Q: The target is a 2Fe-2S ferredoxin-type domain-containing protein: MKIVVADRDGVAHELDAVEGWRVMEIVRAHGVKLGAECGGSSVCGECRVRVAPEWQNKLHEPRDEELDRLDEHLAGDDERLSCQLIFSEELNGLTLSLPDAA

The starting nanobody, numbered sequentially along its chain, is: EVQLVESGGGLVQPGGSLRLSCAASGRISNINMMGWYRQAPGKGRELVAGISYRSGETGYADSVKGRFTISRDNAKNTLYLQMNSLRPEDTAVYYCAFLDLYYEGGHPYPVPYWGQGTLVTVSS

Modelled complex:
């Protein structure tokens, strides 16, 4: 099973994914740079990813704590914290991009 | 609550092998994933290998694929990492982790549990 992540240079990577892993872990296991704050120095509030439009309705609603972290970073409506996304077979082919650092 | 204790770390020469163990105790219902992570000096903690609790499907970081093997013994609640062809770049503190699920409003949310870590040093 796979997820697809476009890095900040716009290059798409097909990343091998395992059921039960958090999306943050899948992305980082393949060496794709995901926010320095999510590198283990702070809470996963810095692990933001942008979700492709066709996938947005397939994800569960964020909890209030996730919404607060997203608001603190002025995240768009299409962004989620990847540490809150658990990969499952229903998400095979999940398509993401990395938001700009600003 | 889950308690995790890692063992099996040590000093080994490049090209050598080690087998890490992680013993789990306490309540382990709703476990979704079990994994090994590592943290090298000055770097963030990274997933090395994981196993899906329900399916048993395994996955590996690209840097260890083909050299490391994750396995489990559900009867003993134990997770293993066989590390072969070790390189100096594999030097790190290795952590066992169990990813539990918390359900709210019918939706699962991740709750990670961590062990204390075991040091692996690969050096001549």
């Amino acid at each position: 099973m796979k997820i697809v992540v476009a890095d900040r240079d716009g290059v798409a990577h097909e990343l091998d994914a395992v059921e039960g892993w958090r999306v943050m872990e899948i992305v980082r296991a393949h060496g794709v740079k995901l926010g320095a704050e999510c590198g283990g120095s702070s809470v996963c509030g810095e692990c933001r990813v942008r979700v492709a439009p066709e996938w947005q309705n397939k994800l569960h609603e964020p909890r209030d704590e996730e919404l607060d972290r997203l608001d603190e970073h002025l995240a768009g409506d299409d962004e989620r914290l990847s540490c809150q996304l658990i990969f499952s077979e229903e998400l095979n082919g999940l398509t993401l991009s990395l938001p700009d650092a600003a | 609550e889950v308690q995790l204790v890692e063992s099996g770390g040590g000093l080994v020469q490049p090209g050598g092998s080690l087998r890490l163990s992680c013993a789990a105790s306490g309540r382990i219902s709703n476990i979704n994933m079990m994994g090994w992570y590592r943290q090298a000096p000055g770097k963030g903690r990274e997933l090395v290998a994981g196993i899906s609790y329900r399916s048993g499907e395994t996955g590996y970081a690209d840097s260890v694929k083909g050299r490391f093997t994750i396995s489990r013994d559900n009867a003993k609640n134990t997770l293993y990492l066989q590390m072969n062809s070790l390189r100096p770049e594999d030097t790190a503190v290795y952590y066992c982790a169990f990813l539990d699920l918390y359900y709210e409003g019918g939706h699962p949310y991740p709750v990670p549990y961590w062990g204390q870590g075991t040091l692996v040093t690969v050096s001549s």

A: All structures and binding outcomes here are computed predictions, not measurements.

Q: What does N32R/G59S/P112S do to the nanobody?

A: N32 in CDR1 lies against target G20 and hydrogen-bonds to its backbone. G59 in CDR2 grazes target V18 and W21, and P112 in CDR3 grazes target R22. The variant is predicted to be strongly deleterious and is dropped. No reliable binding pose emerges, and no single substitution can be blamed.

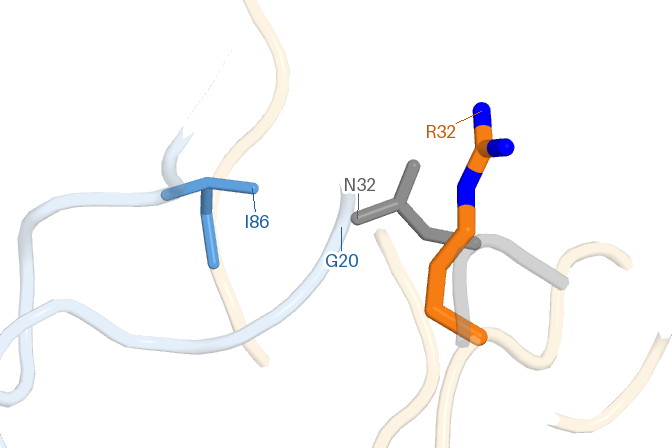
N32R beside target G20 and I86, with the old side chain gray, the new one orange and target residues blue. These views use one predicted model apiece and draw its polar contacts as dashes; only those that persist from model to model count as bonds in the text.

Q: What about L99I in CDR3?

A: L99 rests against target R22. The substitution is predicted to be neutral, so the starting design remains the running best. Isoleucine only brushes R22, suggesting that close packing here matters little.

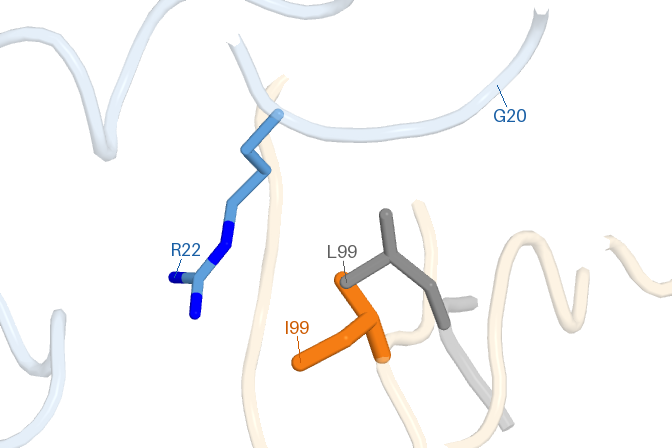
L99I with target G20 and R22.

Q: And N32T/E104D/P112D?

A: N32 bonds to the target's G20 backbone, while in CDR3, E104 forms a salt bridge with target R63 and P112 grazes target R22. This variant ranks better and becomes the running best. T32 keeps the G20 contacts, D104 has no stable partner, and D112 forms a salt bridge with R22. Binder P108 replaces H107 against target H60, and binder Y37 and Y109 lose hydrogen bonds. The new charge pair may contribute, but its effect is not isolated.

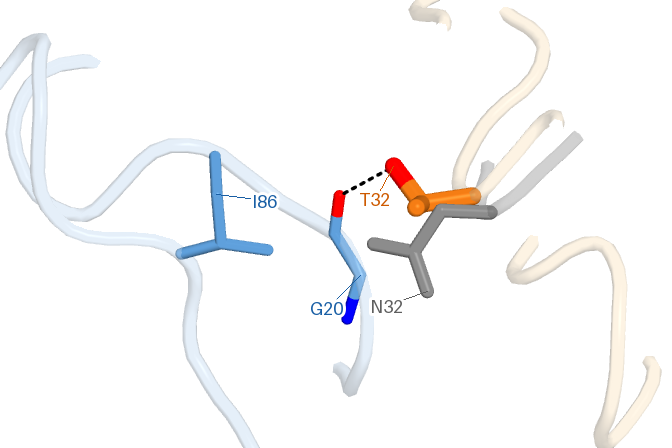
N32T with target G20 and I86.

Q: How does G50Y in CDR2 fare?

A: G50 lightly touches target W21. Tyrosine is predicted to be severely damaging and is not kept. The complex has no dependable pose, perhaps because a large ring cannot fit where glycine leaves room for the tryptophan.

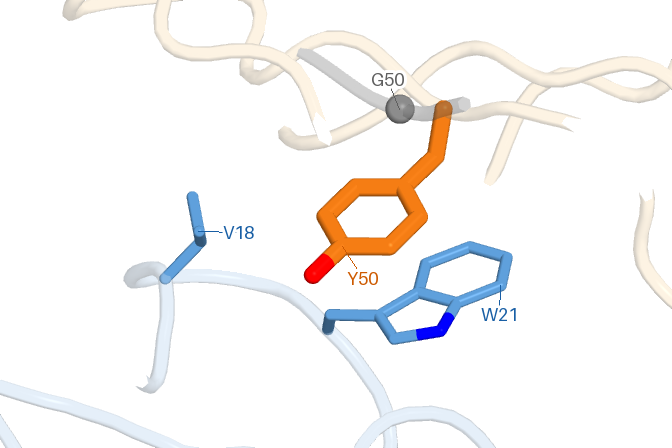
G50Y with target V18 and W21.

Q: What of I51N/R54N/G59L, all in CDR2?

A: The old residues only skim the target: I51 at W21, R54 at E19, and G59 at V18 and W21. The variant ranks worse and is set aside. Both asparagines remain marginal, while L59 packs against target W21, I26 and A29, and binder L47 loses target E25. The added packing may not offset other costs, though the contacts do not settle why.

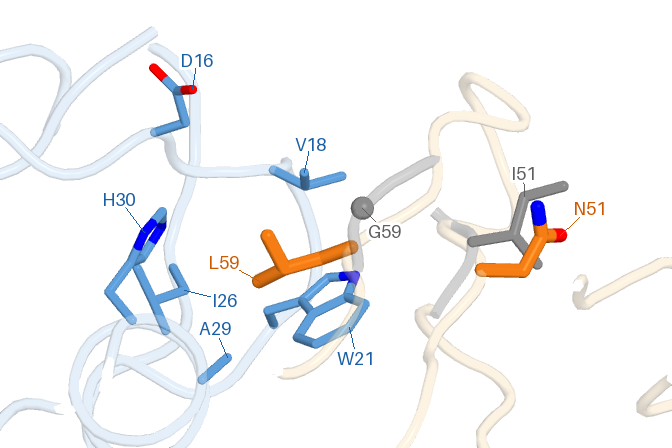
G59L and I51N with target V18, W21, I26 and A29.

Q: And V111E in CDR3?

A: V111 just reaches target R22. Glutamate is predicted to be tolerated, leaving the running best unchanged. It finds no lasting partner, so an acid near R22 does not guarantee a salt bridge. Binder T32 and S52 lose their bonds to the target backbone, while binder M33 gains contact with target G20.

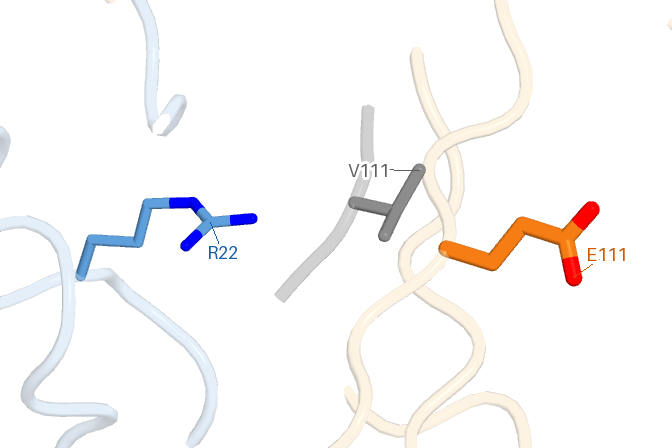
V111E with target R22.

Q: What happens with P108L in the same loop?

A: P108 sits against target H60. The variant ranks about level and is not adopted. Leucine keeps H60 and adds target I86, but binder T32 and S52 again lose their bonds to the target backbone, possibly cancelling the gain.

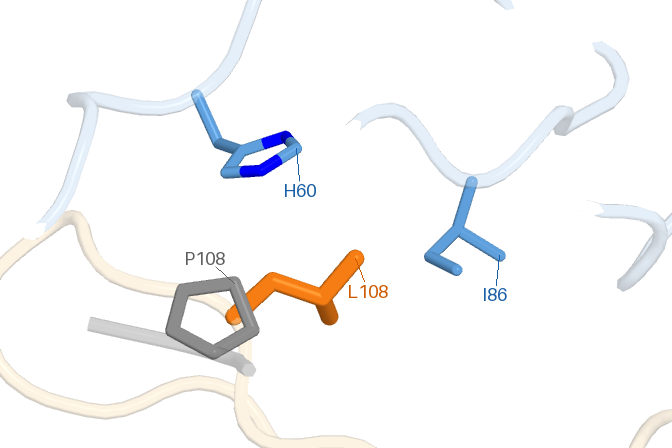
P108L with target H60 and I86.

Q: What about the reversion T32N?

A: T32 packs against target G20 and bonds to its backbone. Asparagine is expected to hurt, so threonine stays. N32 retains the packing but loses the hydrogen bond. Since it makes that bond in the starting design, threonine's advantage may depend on the surrounding interface.

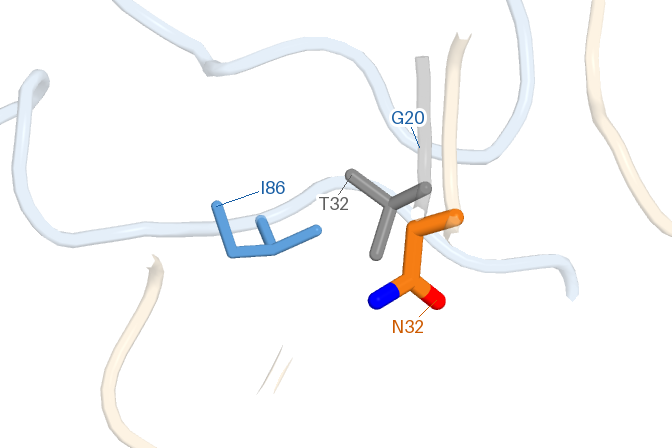
T32N with target G20 and I86.

Q: And G50K/P110D/D112G?

A: G50 borders target W21, P110 in CDR3 nestles against target R22, Q84 and I86, and D112 pairs with R22. The variant ranks far worse and is discarded. No convincing pose is found. Crowding at W21, lost proline packing and a missing salt bridge are all plausible causes.

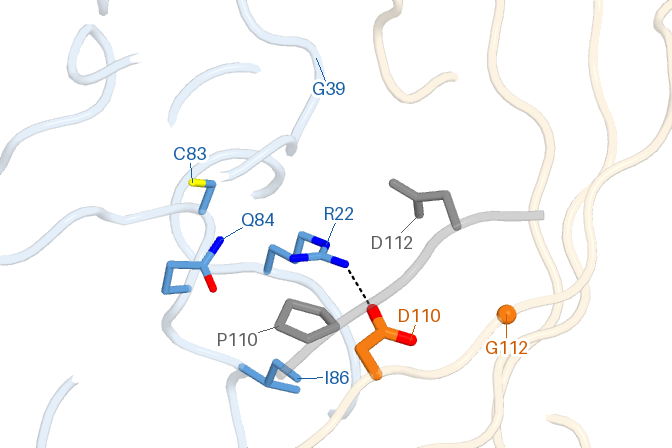
P110D and D112G with target R22, Q84 and I86.

Q: How about L99T/Y102L/H107Y in CDR3?

A: In the running best, L99 contacts target R22, Y102 has no persistent contact, and H107 lies against target E61 and R63. The combination is predicted to be beneficial and becomes the running best. T99 brushes target R22 and I86, L102 remains unengaged, and Y107 packs against E61 alone. These contacts do not explain the improvement.

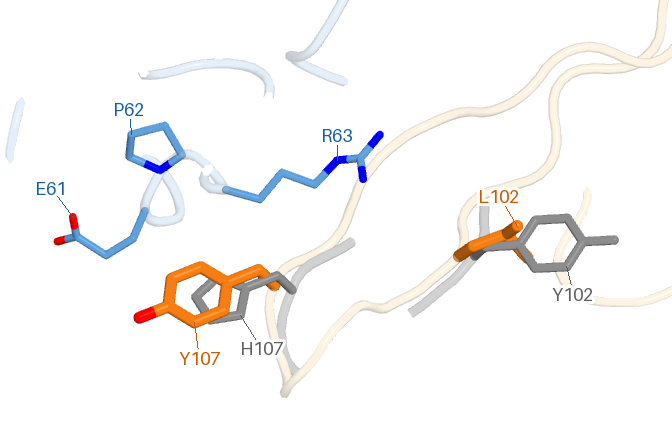
H107Y and Y102L with target E61, P62 and R63.

Q: What does G50H/P108L/P110G do?

A: G50 adjoins target W21, P108 meets target H60, and P110 fits against target R22, Q84 and I86. The variant is expected to hurt greatly and is rejected. It cannot be placed reliably on the target. P108L alone is tolerated in an earlier background, so suspicion falls on bulk at 50 or the loss of proline at 110.

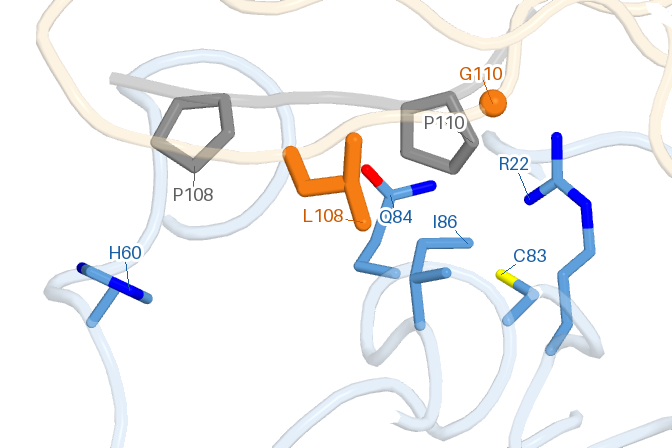
P110G and P108L with target R22, H60, Q84 and I86.

Q: And G50E/S55T/E57L in CDR2?

A: G50 grazes target W21, S55 grazes target E19, and E57 rests on target V18. This variant is predicted to be highly deleterious and is not retained. The pose shifts: L57 meets W21, T55 skims V18, and binder T32 loses target G20. E50 forms a salt bridge with target R28 but sits near target E25, so repulsion and crowding may both contribute.

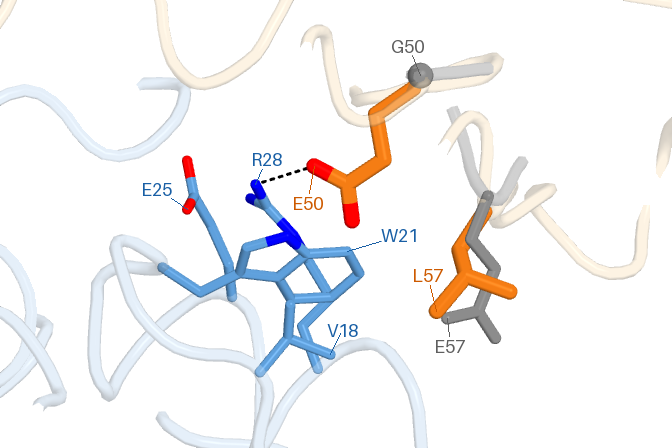
E57L and G50E with target V18, W21, E25 and R28, the old binder overlaid on the new pose.

Q: What about S52L/G59Q/D112S?

A: S52 in CDR2 hydrogen-bonds to both the backbone and side chain of target E19. G59 skims target V18 and W21, and D112 pairs with target R22. The variant ranks much worse, and the running best stands. There is no trustworthy pose to inspect, but removing the hydroxyl at 52 and the charge at 112 could undo polar anchors in both loops.

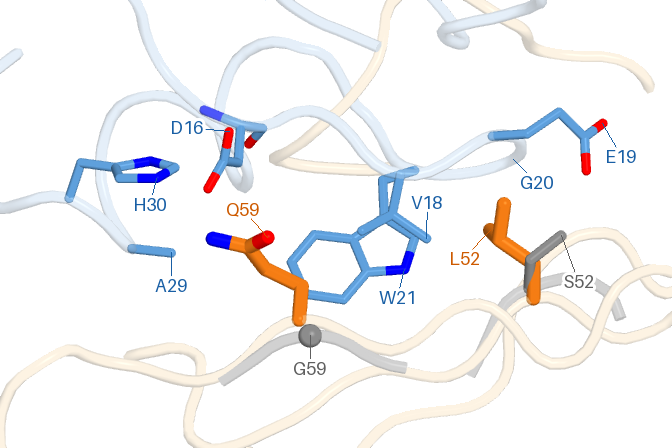
S52L and G59Q with target V18, E19 and W21, the variant overlaid on the earlier design's pose.

Q: And R54K?

A: In the running best, R54 forms a salt bridge with target E19. Lysine is predicted to be neutral, and arginine stays. K54 packs against E19 without the bridge, suggesting that this charge pair is dispensable.

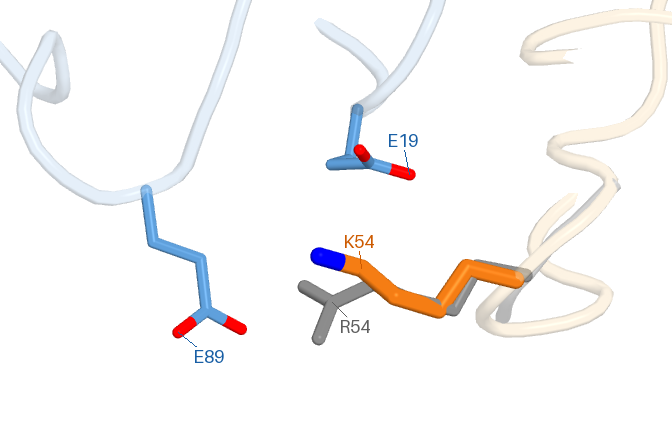
R54K with target E19 and E89.

Q: How does S52Y/R54N/Y107K compare?

A: S52 and R54 both engage target E19, and Y107 lies against target E61. The variant is predicted to be very damaging and is dropped. Y52 packs against target E19 and G20 without serine's hydrogen bonds, N54 loses contact, and binder T32 leaves G20. K107 meets target E61 and R63 and bonds to the target's P62 backbone, apparently too little to repay the losses around E19.

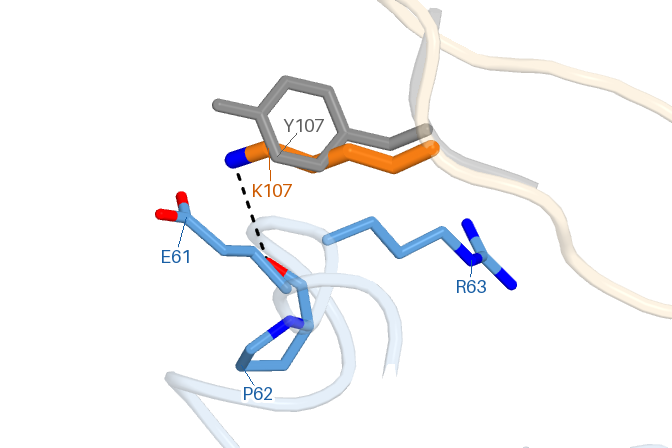
Y107K with target E61, P62 and R63.

Q: What of G59V/T99D/Y109S?

A: G59 lightly contacts target V18 and W21, T99 brushes target R22 and I86, and Y109 in CDR3 leans on target R63. The variant ranks far worse and is not kept. No credible pose results. Branching at 59, charge at 99 or loss of the ring at 109 could each be responsible.

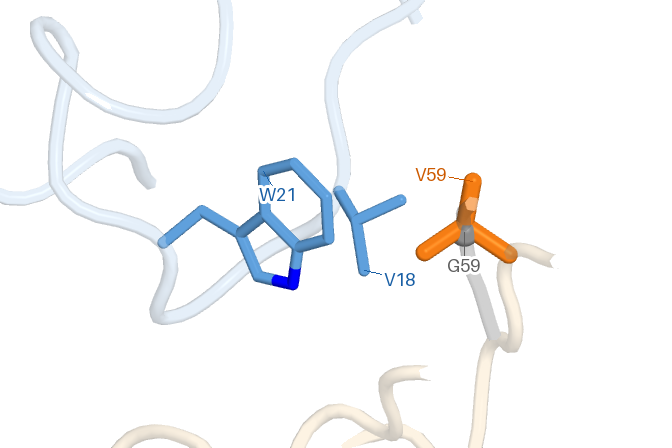
G59V with target V18 and W21.

Q: And P110E by itself?

A: P110 fits against target R22, Q84 and I86. Glutamate is predicted to be deleterious, so proline stays. E110 still touches R22 and I86 but loses Q84 and forms no salt bridge, while binder S52 loses its bond to the side chain of target E19. Proline's compact, rigid ring probably both fits this patch and shapes the loop.

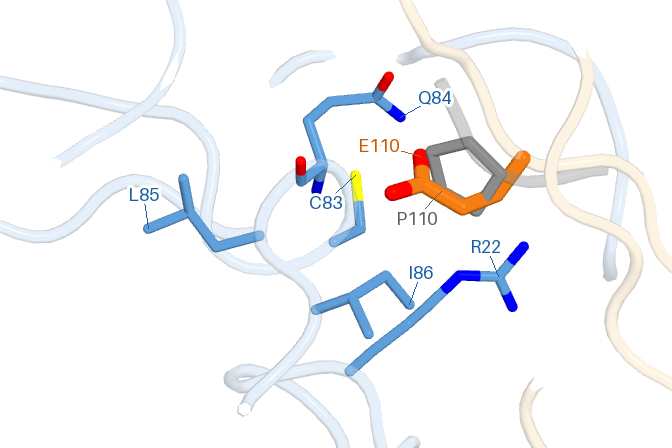
P110E with target R22, Q84 and I86.

Q: What does E57P do?

A: E57 rests on target V18. The substitution is expected to hurt and is left out. Proline scarcely reaches V18, although binder S55 gains a hydrogen bond to target E19. Lost packing or a constrained backbone may account for the result.

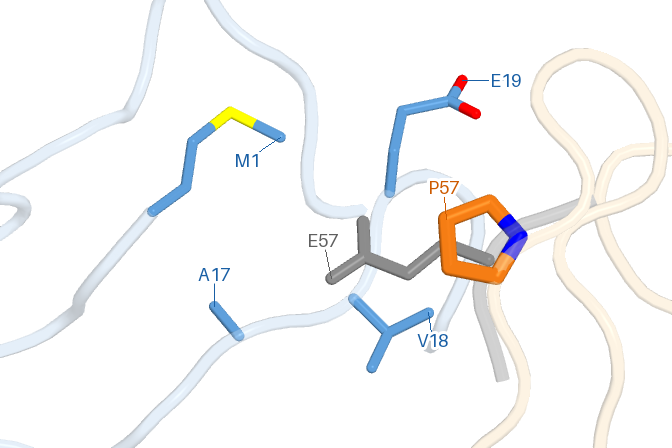
E57P with target A17, V18 and E19.

Q: And T58P in CDR2?

A: T58 only grazes target V18. Proline is predicted to be advantageous, and this variant becomes the running best. P58 touches V18 just as lightly, and binder Y37 loses its packing against target E25, so the contacts offer no explanation. Proline might steady the local backbone.

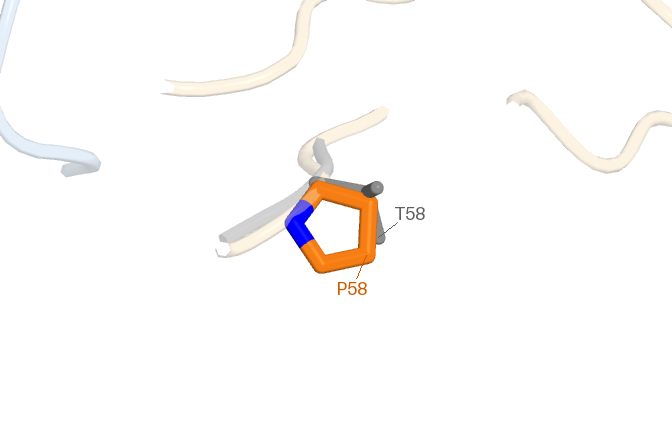
T58P, with no target residue close enough to be drawn.

Q: Which design is best overall?

A: The one carrying N32T/T58P/L99T/Y102L/E104D/H107Y/P112D ranks far better than the start, with moderate confidence in its predicted interface: EVQLVESGGGLVQPGGSLRLSCAASGRISNITMMGWYRQAPGKGRELVAGISYRSGEPGYADSVKGRFTISRDNAKNTLYLQMNSLRPEDTAVYYCAFTDLLYDGGYPYPVDYWGQGTLVTVSS

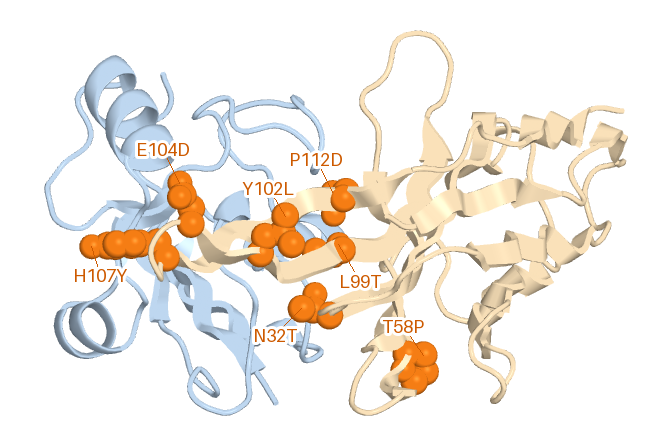
The whole final complex, with the target pale blue, the binder pale orange and side chains that differ from the start as orange spheres.

Q: What does this target want from a binder?

A: Along the target's V18 to W21 loop, the predictions favor small hydrogen-bonding residues: binder T32 for the G20 backbone and binder S52 for E19. Binder E57 packs against V18, and binder M33 and framework L47 against W21. Framework A61 and D62 meet the target helix at A29, though these two, M33 and L47 are never varied. Arginine or lysine serves at 54, and proline is favored at 58 but not at 57.

In CDR3, they favor rigid P110 against target R22, Q84 and I86. Binder Y107, P108 and Y109 lay their rings on target E61, H60 and R63 respectively, with leucine also tolerated at 108. Acidic binder D112 pairs with target R22, though its individual worth is untested.

The predictions argue against replacing G50, S52, G59 or P110. Every variant that does so ranks worse, although only G50Y and P110E isolate the effect. Extra contacts alone bring no dependable predicted gain, so the safer course is to leave room around target W21 and preserve the hydrogen bonds beside it.